# Side-chain changes at the interface of a nanobody with a bacterial glyoxalase

The surface covered by the nanobody (VHH) lay on a bacterial glyoxalase and consisted of several strands and an adjacent loop rich in methionine and glycine. All structures and binding outcomes described here came from computation, not experiment.

Target sequence: MAKAKSAVPAGLHTVTPQLTLENAAQSIEWYKKALGAEEISRATGPDGKILHADLKIGNSHIYVNDAMMGGKGPKSLGGSPASFWIYVEDSDSVFNRAVAAGGRVADGPMGKMQDQFWGDRAGSLKDPEGYTWTIATRKEDLTPQEMKQRQDEWMKSSASRQPTHA

Starting binder sequence: QVQLQESGGGLVQAGGSLRLSCAASGTTVIILGAGWYRQAPGKERELVAGIPRNSGINYADSVKGRFTISRDNAKNTVYLQMNSLKPEDTAVYYCAVVVGLDGSGPTLGLYWGQGTQVTVSS

This is the structural model for those sequences.
Amino acid sequence: MAKAKSAVPAGLHTVTPQLTLENAAQSIEWYKKALGAEEISRATGPDGKILHADLKIGNSHIYVNDAMMGGKGPKSLGGSPASFWIYVEDSDSVFNRAVAAGGRVADGPMGKMQDQFWGDRAGSLKDPEGYTWTIATRKEDLTPQEMKQRQDEWMKSSASRQPTHA
Amino acid sequence: QVQLQESGGGLVQAGGSLRLSCAASGTTVIILGAGWYRQAPGKERELVAGIPRNSGINYADSVKGRFTISRDNAKNTVYLQMNSLKPEDTAVYYCAVVVGLDGSGPTLGLYWGQGTQVTVSS
Repeated sequence: MAKAKSAVPAGLHTVTPQLTLENAAQSIEWYKKALGAEEISRATGPDGKILHADLKIGNSHIYVNDAMMGGKGPKSLGGSPASFWIYVEDSDSVFNRAVAAGGRVADGPMGKMQDQFWGDRAGSLKDPEGYTWTIATRKEDLTPQEMKQRQDEWMKSSASRQPTHA
Repeated sequence: QVQLQESGGGLVQAGGSLRLSCAASGTTVIILGAGWYRQAPGKERELVAGIPRNSGINYADSVKGRFTISRDNAKNTVYLQMNSLKPEDTAVYYCAVVVGLDGSGPTLGLYWGQGTQVTVSS
């Protein structure tokens, strides 16, 4: 057996998310269509369950597996405490493709694809399993002063949340 | 190849106890997840107790407080301690494990035991 060439394998980064899914085979197809995922490998059990799959999205990887041994995914849990931010060249294109493939636009101010005050063009959606993905393209790099000014303006436009004068 | 050896089943009176064991052998393996399932005649196989890869130990409602799943990683063995047994616990019990296999990166295998009969008489 050969000694590893590197402690961190080429093409991987220090952190790789691992997602438990309740229908991983179907979700892999959605990740391919919606997010441009490339399936690197999959390991299946005799019953067709996905024990482990390695998906590449841009320069990063995610690992996915079916819920087994009493494990649960977001569907059974009623949501996920973690969400994913991905940066892509054209967030409108990826977002529209993800919705067309069956993703659902998330509720609230982060759902709709739009220019956000901090310089991203971003929107958020739920995948079929219920994980949240924010799909973003960095459009502007802001100074601290520009950031504060935009945040203050955003707070004013959201005055219904602080209705002292409404 | 990974092989599972189940033991500990048998006939027991209601209120009694049994300890099931499931030893994994073959190659050097690491158990990443484990579960005990049971199937009574005419019923679907159901999870009894599980140690999932990435969440906490869980139990079927019908066995909570009576059954305990555990594992001994040094022996590559998974256990099910069954206390306060009832006639409705009568079933074939199956061990299942997810293991890391060597030889080609993050390769995983799912293995099932052959089953061991547990019969609880009243």

Residues were numbered sequentially along each chain, without an antibody numbering scheme. Initially, binder Y37, L47 and V98 met target M69, CDR2 reached target T20, L51 and M69 to G71, and CDR3 lay over target G45, P46, L51 and H52. Each candidate was made from and compared with the working design, the best obtained up to that point. Mutations always refer to the binder.

## The CDR3 and CDR2 contact surfaces

G105L replaced a CDR3 glycine that had no stable contact with the target. Our model estimated that it boosted binding. The leucine rested against target H52, probably burying ring surface that glycine could not reach. This candidate became the working design.

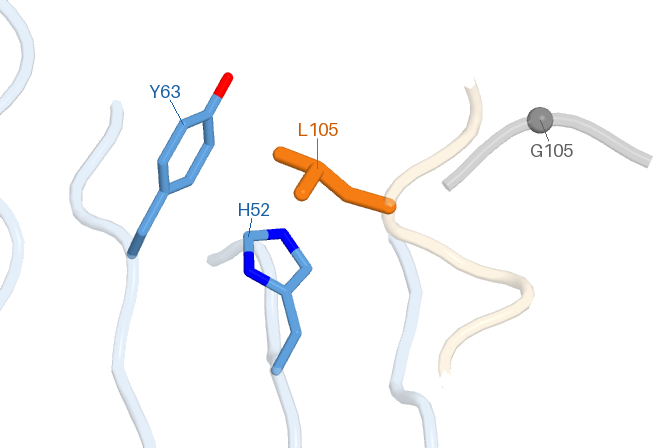
G105L beside target H52 and Y63, with the old binder overlaid on the new pose (old side chain gray, new side chain orange, target residues blue). The close-ups each come from a single predicted structure, whose polar contacts are dashed; the discussion ignores those that don't recur across predictions.

S55Q+L110F changed a CDR2 serine that grazed target G71 and a CDR3 leucine that contacted target P46 and L51. The pair left the binder's predicted hold tighter. Q55 lay against target G71 and hydrogen-bonded to T20 and the K72 backbone, while F110 kept the leucine's partners and added M68 and M69. Longer polar reach and a broader nonpolar face could each have helped. Both mutations were carried forward.

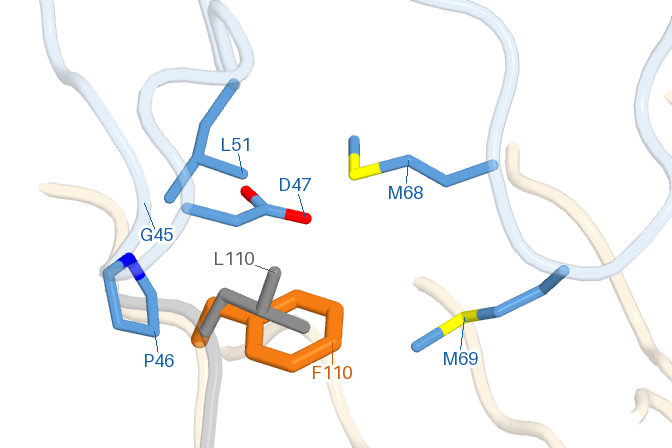
L110F among target G45, P46, D47, L51, M68 and M69.

P106A removed a CDR3 proline that had touched target H52 at the start but now had no persistent partner. The variant behaved in the model as a binder equivalent to the working design. Alanine only brushed target S41 and A43, suggesting that little depended on the proline ring. The mutation was not adopted here.

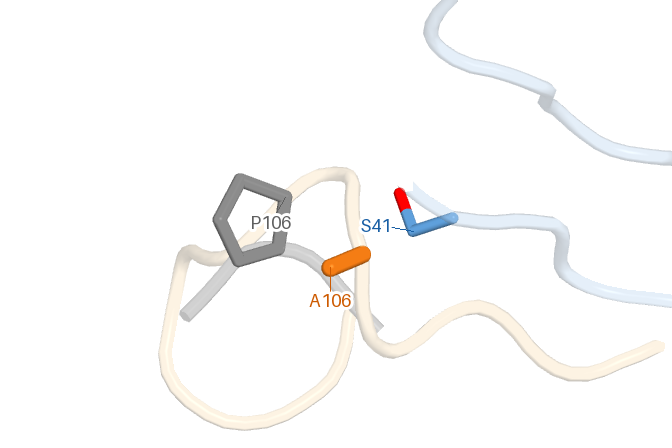
P106A near target S41.

N54G+N58S altered two CDR2 asparagines: N54 hydrogen-bonded to target Q18, and N58 lay against target G70 and bonded to the M69 and G70 backbone. Predicted target engagement was comparable to that of the working design, which was retained. Those hydrogen bonds disappeared, although S58 still met G70 and binder L105 gained contact with target Y63. Exposed hydrogen bonds may add little because water can satisfy the same groups.

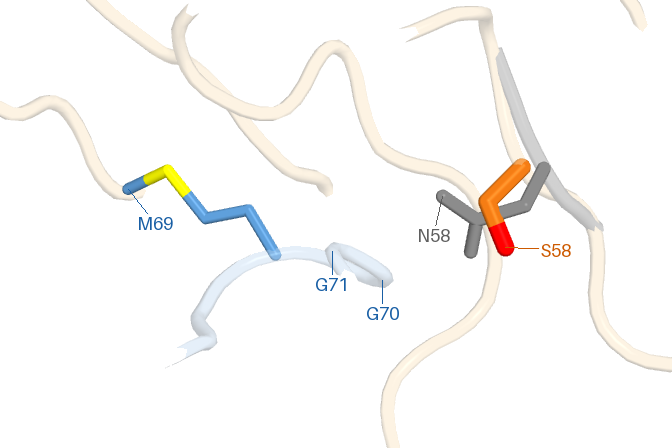
N58S beside target M69, G70 and G71.

## The surroundings of target M69 and the adjoining loop

G33S+G50L placed side chains on glycines in CDR1 and CDR2, each in marginal contact with target M69. The computed binding call was a large loss, and the pair was discarded. No reliable pose emerged from which to read contacts. The glycines may have left room for the methionine, which either new side chain could have crowded.

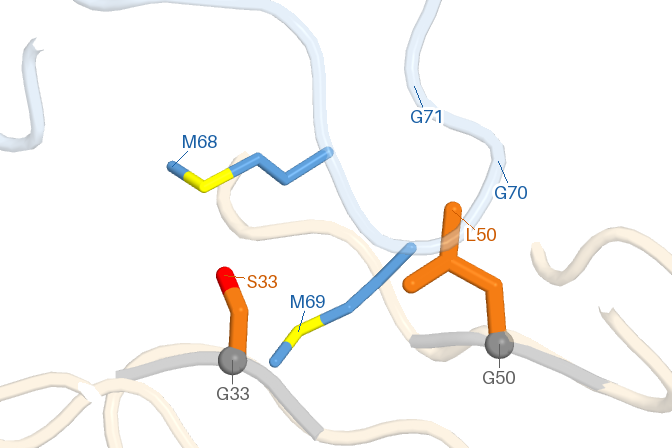
G33S+G50L overlaid on the earlier design's pose, near target M68, M69, G70 and G71.

G33A+G35D changed two CDR1 glycines that both skirted target M69. Our model estimated that it greatly diminished binding, and it was not kept. The binder could not be placed with confidence. Even an added methyl group might have obstructed M69, and a charged aspartate would be costly to bury beside it, but the two effects were not separated.

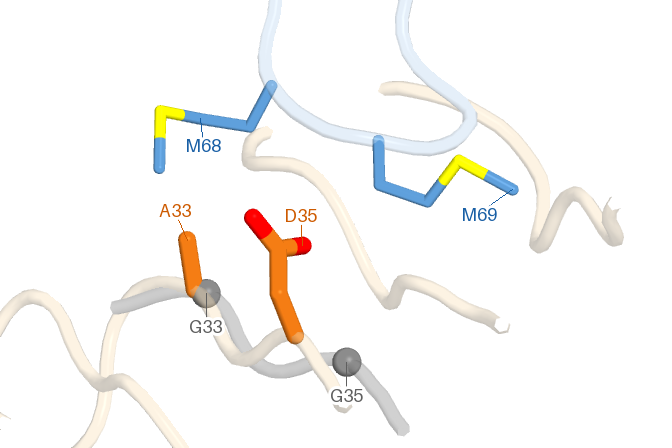
G33A+G35D near target M68 and M69.

Q55E exchanged the amide for a carboxylate at the CDR2 residue that touched target G71 and hydrogen-bonded to T20 and the K72 backbone. It left the modelled hold looser, so glutamine stayed. E55 lay against target G71 and K72 and kept the backbone bond, but the bond to T20 vanished and binder P52 lost contact with target G70. Since the two side chains are nearly the same size, the likely cause was the new charge or the loss of a hydrogen-bond donor, which the nearby lysine evidently did not offset.

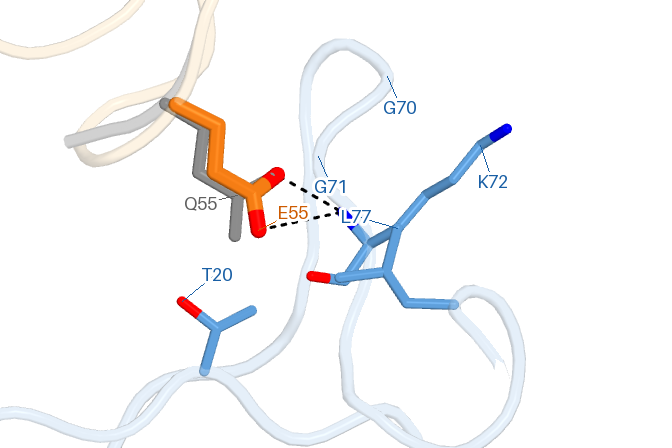
Q55E among target T20, G70, G71, K72 and L77.

G109L+F110L changed a CDR3 glycine at the fringe of target L51 and the phenylalanine spanning target P46, L51, M68 and M69. The variant was predicted to be a compromised binder and was dropped. L109 still only grazed L51, and L110 no longer reached M69, although binder Y37 gained a hydrogen bond to that residue's backbone. Reduced coverage at position 110 was a plausible cause, but a cost from L109 could not be excluded.

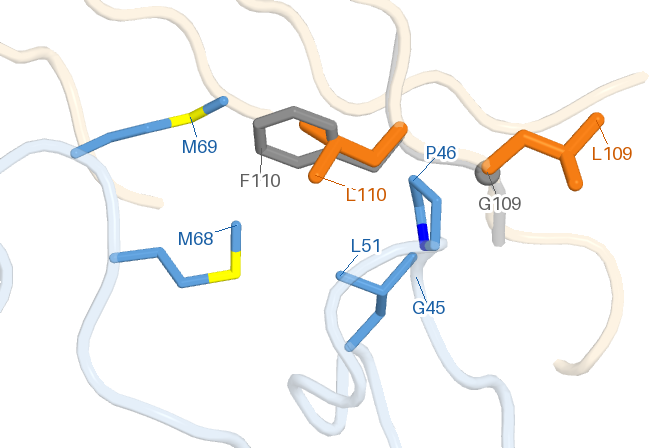
G109L+F110L near target G45, P46, L51, M68 and M69.

G50T+F110R replaced the CDR2 glycine bordering target M69 and the same phenylalanine over target P46, L51, M68 and M69. Predicted engagement was sharply reduced, and the working design stood. No dependable pose was obtained. Threonine may have crowded the methionine, and arginine would have brought charge into a nonpolar patch; either might have sufficed.

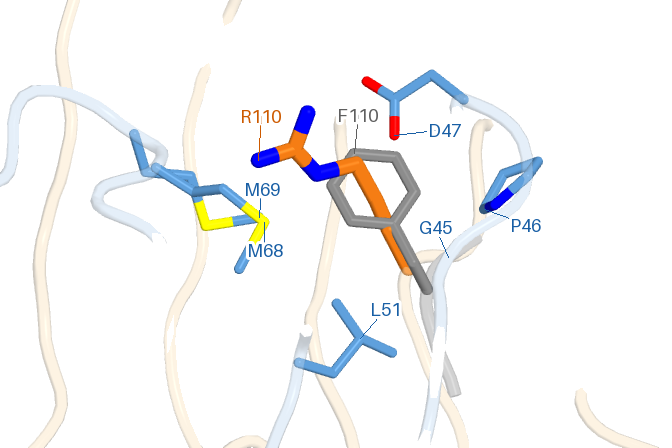
F110R overlaid on the earlier design's pose, among target G45, P46, D47, L51, M68 and M69.

## The rim of the interface

N58G+L108M removed the CDR2 side chain that bonded to the backbone of target M69 and G70 and replaced a CDR3 leucine lying on target L51 and H52. The computed binding call was no change, and neither mutation was kept. G58 had no lasting contact, whereas M108 retained both of the leucine's partners. Apparently another nonpolar side chain could serve at 108, and the asparagine's bonds were dispensable.

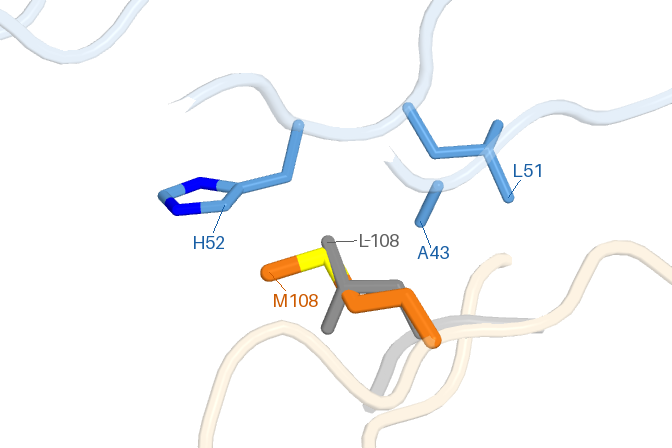
L108M beside target A43, L51 and H52.

T28N+N54G combined a change at a CDR1 threonine lacking regular target contact with removal of the CDR2 amide bonded to target Q18. Our model estimated that binding was essentially unchanged, and the pair was set aside. Neither new residue engaged the target, again suggesting that the Q18 bond contributed little.

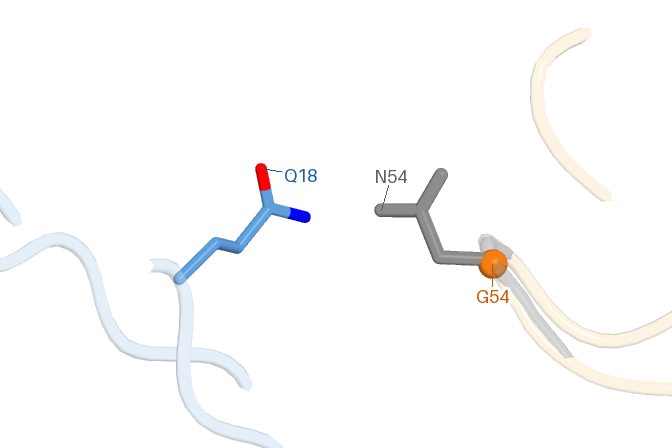
N54G near target Q18.

P106A+G109E changed two CDR3 residues, the proline without a stable partner and the glycine grazing target L51. The pair tightened the predicted hold and entered the working design. A106 brushed target S41, R42 and A43, E109 remained marginal to L51, and binder N54 gained a hydrogen bond to target N65. Because P106A alone had been neutral, the benefit probably required E109, by itself or with the alanine. These light contacts did not explain it, though a change in loop shape was possible.

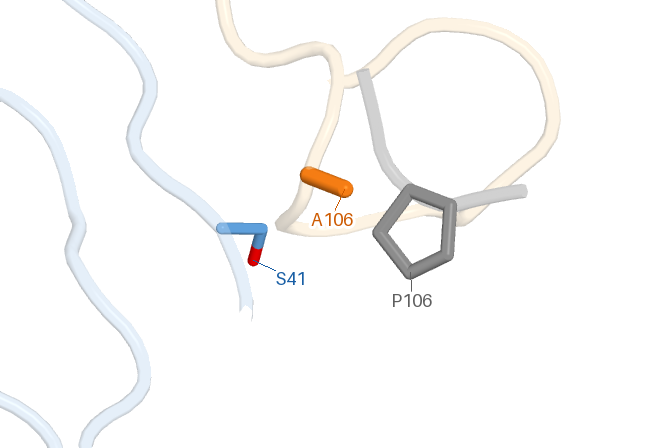
P106A near target S41, with the old binder overlaid on the new pose.

N54G was then examined alone, with the CDR2 asparagine now touching target Q18 and hydrogen-bonded to T20 and N65. The variant was modelled as equivalent to the working design, which kept N54. Glycine preserved none of these contacts, so the N65 bond was unlikely to account for the preceding gain.

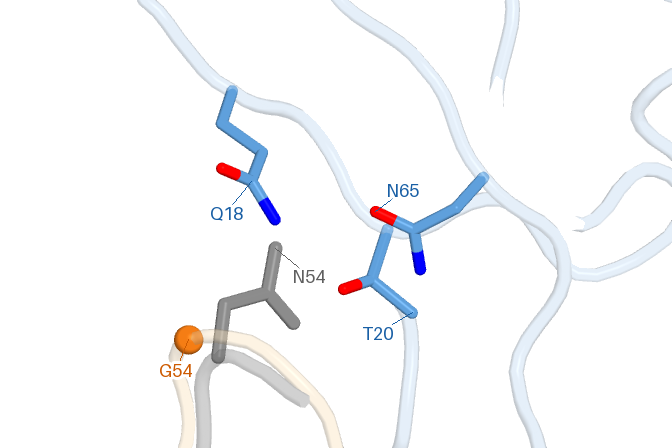
N54G beside target Q18, T20 and N65.

R53I+N58A replaced the CDR2 arginine bonded to the backbone of target L51 and the asparagine that lay against target G70 and bonded to its backbone. Predicted engagement remained comparable, and the candidate was not adopted. I53 only skimmed target Q18 and L51, while A58 stayed against G70 without a hydrogen bond. Neither polar side chain appeared essential.

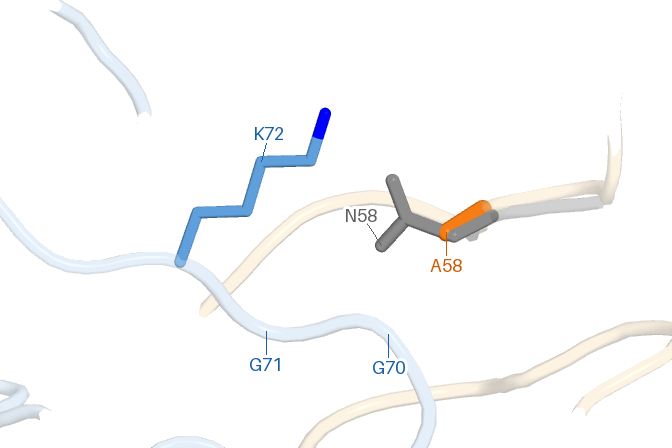
N58A beside target G70, G71 and K72.

L32Y+N58A paired a change at a CDR1 leucine without sustained target contact with the same removal of the amide bonded to target G70. The computed binding call was a gain, and both mutations were carried forward. Y32 made no consistent contact either, A58 lay against G70, and binder N54 lost its bond to target N65. The neutral outcome of R53I+N58A hinted at a role for the tyrosine, but L32Y was never isolated and the contacts offered no explanation.

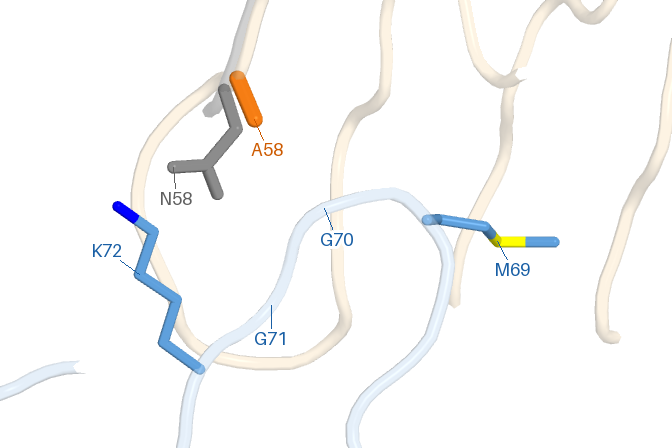
N58A beside target M69, G70, G71 and K72.

## The patch around target L51 and M69

G50L+F110I changed the CDR2 glycine next to target M69 and the CDR3 phenylalanine covering target P46, L51, M68 and M69. Our model estimated that it severely diminished binding, and it was discarded. No trustworthy pose was found. Every candidate with a side chain at position 50 had fared this way, consistent with crowding, although each carried a second mutation and isoleucine may also have covered the patch poorly.

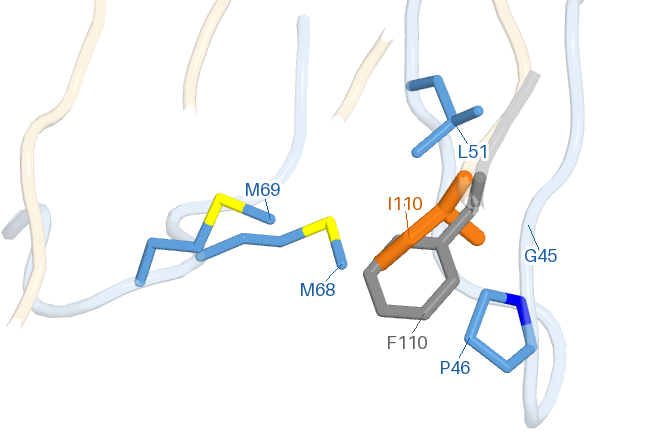
F110I overlaid on the earlier design's pose, among target G45, P46, L51, M68 and M69.

G33F+R53A replaced the CDR1 glycine bordering target M69 and the CDR2 arginine bonded to the target L51 backbone. The pair left the predicted hold far looser and was not kept. The binder's placement was too uncertain to assign contacts. Since R53 had been replaceable by isoleucine in an earlier pair, a bulky ring at position 33 was the likelier cause, though this was not tested alone.

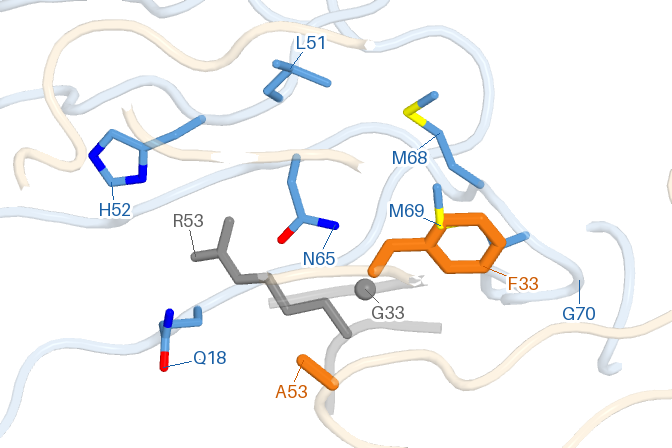
G33F+R53A overlaid on the earlier design's pose, near target Q18, L51, H52, N65, M68, M69 and G70.

## The resulting interface and the target's preferences

The best design overall carried L32Y+S55Q+N58A+G105L+P106A+G109E+L110F. It was predicted to bind far better than the starting nanobody, with a confidently modelled interface.

Final binder sequence: QVQLQESGGGLVQAGGSLRLSCAASGTTVIIYGAGWYRQAPGKERELVAGIPRNQGIAYADSVKGRFTISRDNAKNTVYLQMNSLKPEDTAVYYCAVVVGLDGSLATLEFYWGQGTQVTVSS

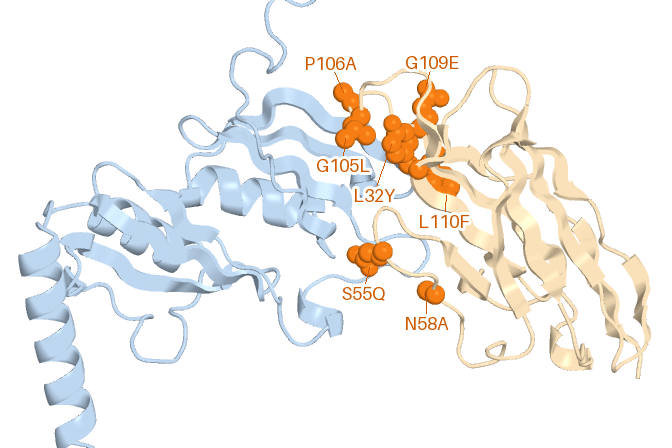
The whole final complex, with the target pale blue, the binder pale orange and side chains that differ from the start shown as orange spheres.

The predictions favored nonpolar coverage of the target: leucine at binder position 105 against H52 and Y63, leucine or methionine at 108 against L51, and phenylalanine at 110 across P46, L51, M68 and M69. Binder L47, P52 and V98 also surrounded target M69. Among polar contacts, the clearest preference was for neutral glutamine at 55, linking target T20 to the K72 backbone. The hydrogen bonds from binder positions 53, 54 and 58 appeared optional, and Y32, A106 and E109 came from favorable pairs without a clear explanation in the contacts.

The predictions argued against glutamate at binder position 55. On the evidence of paired mutations only, they also disfavored smaller or charged residues at 110 and, most strongly, added side chains at G33, G35 and G50, where the binder seemed to need open space for target M69.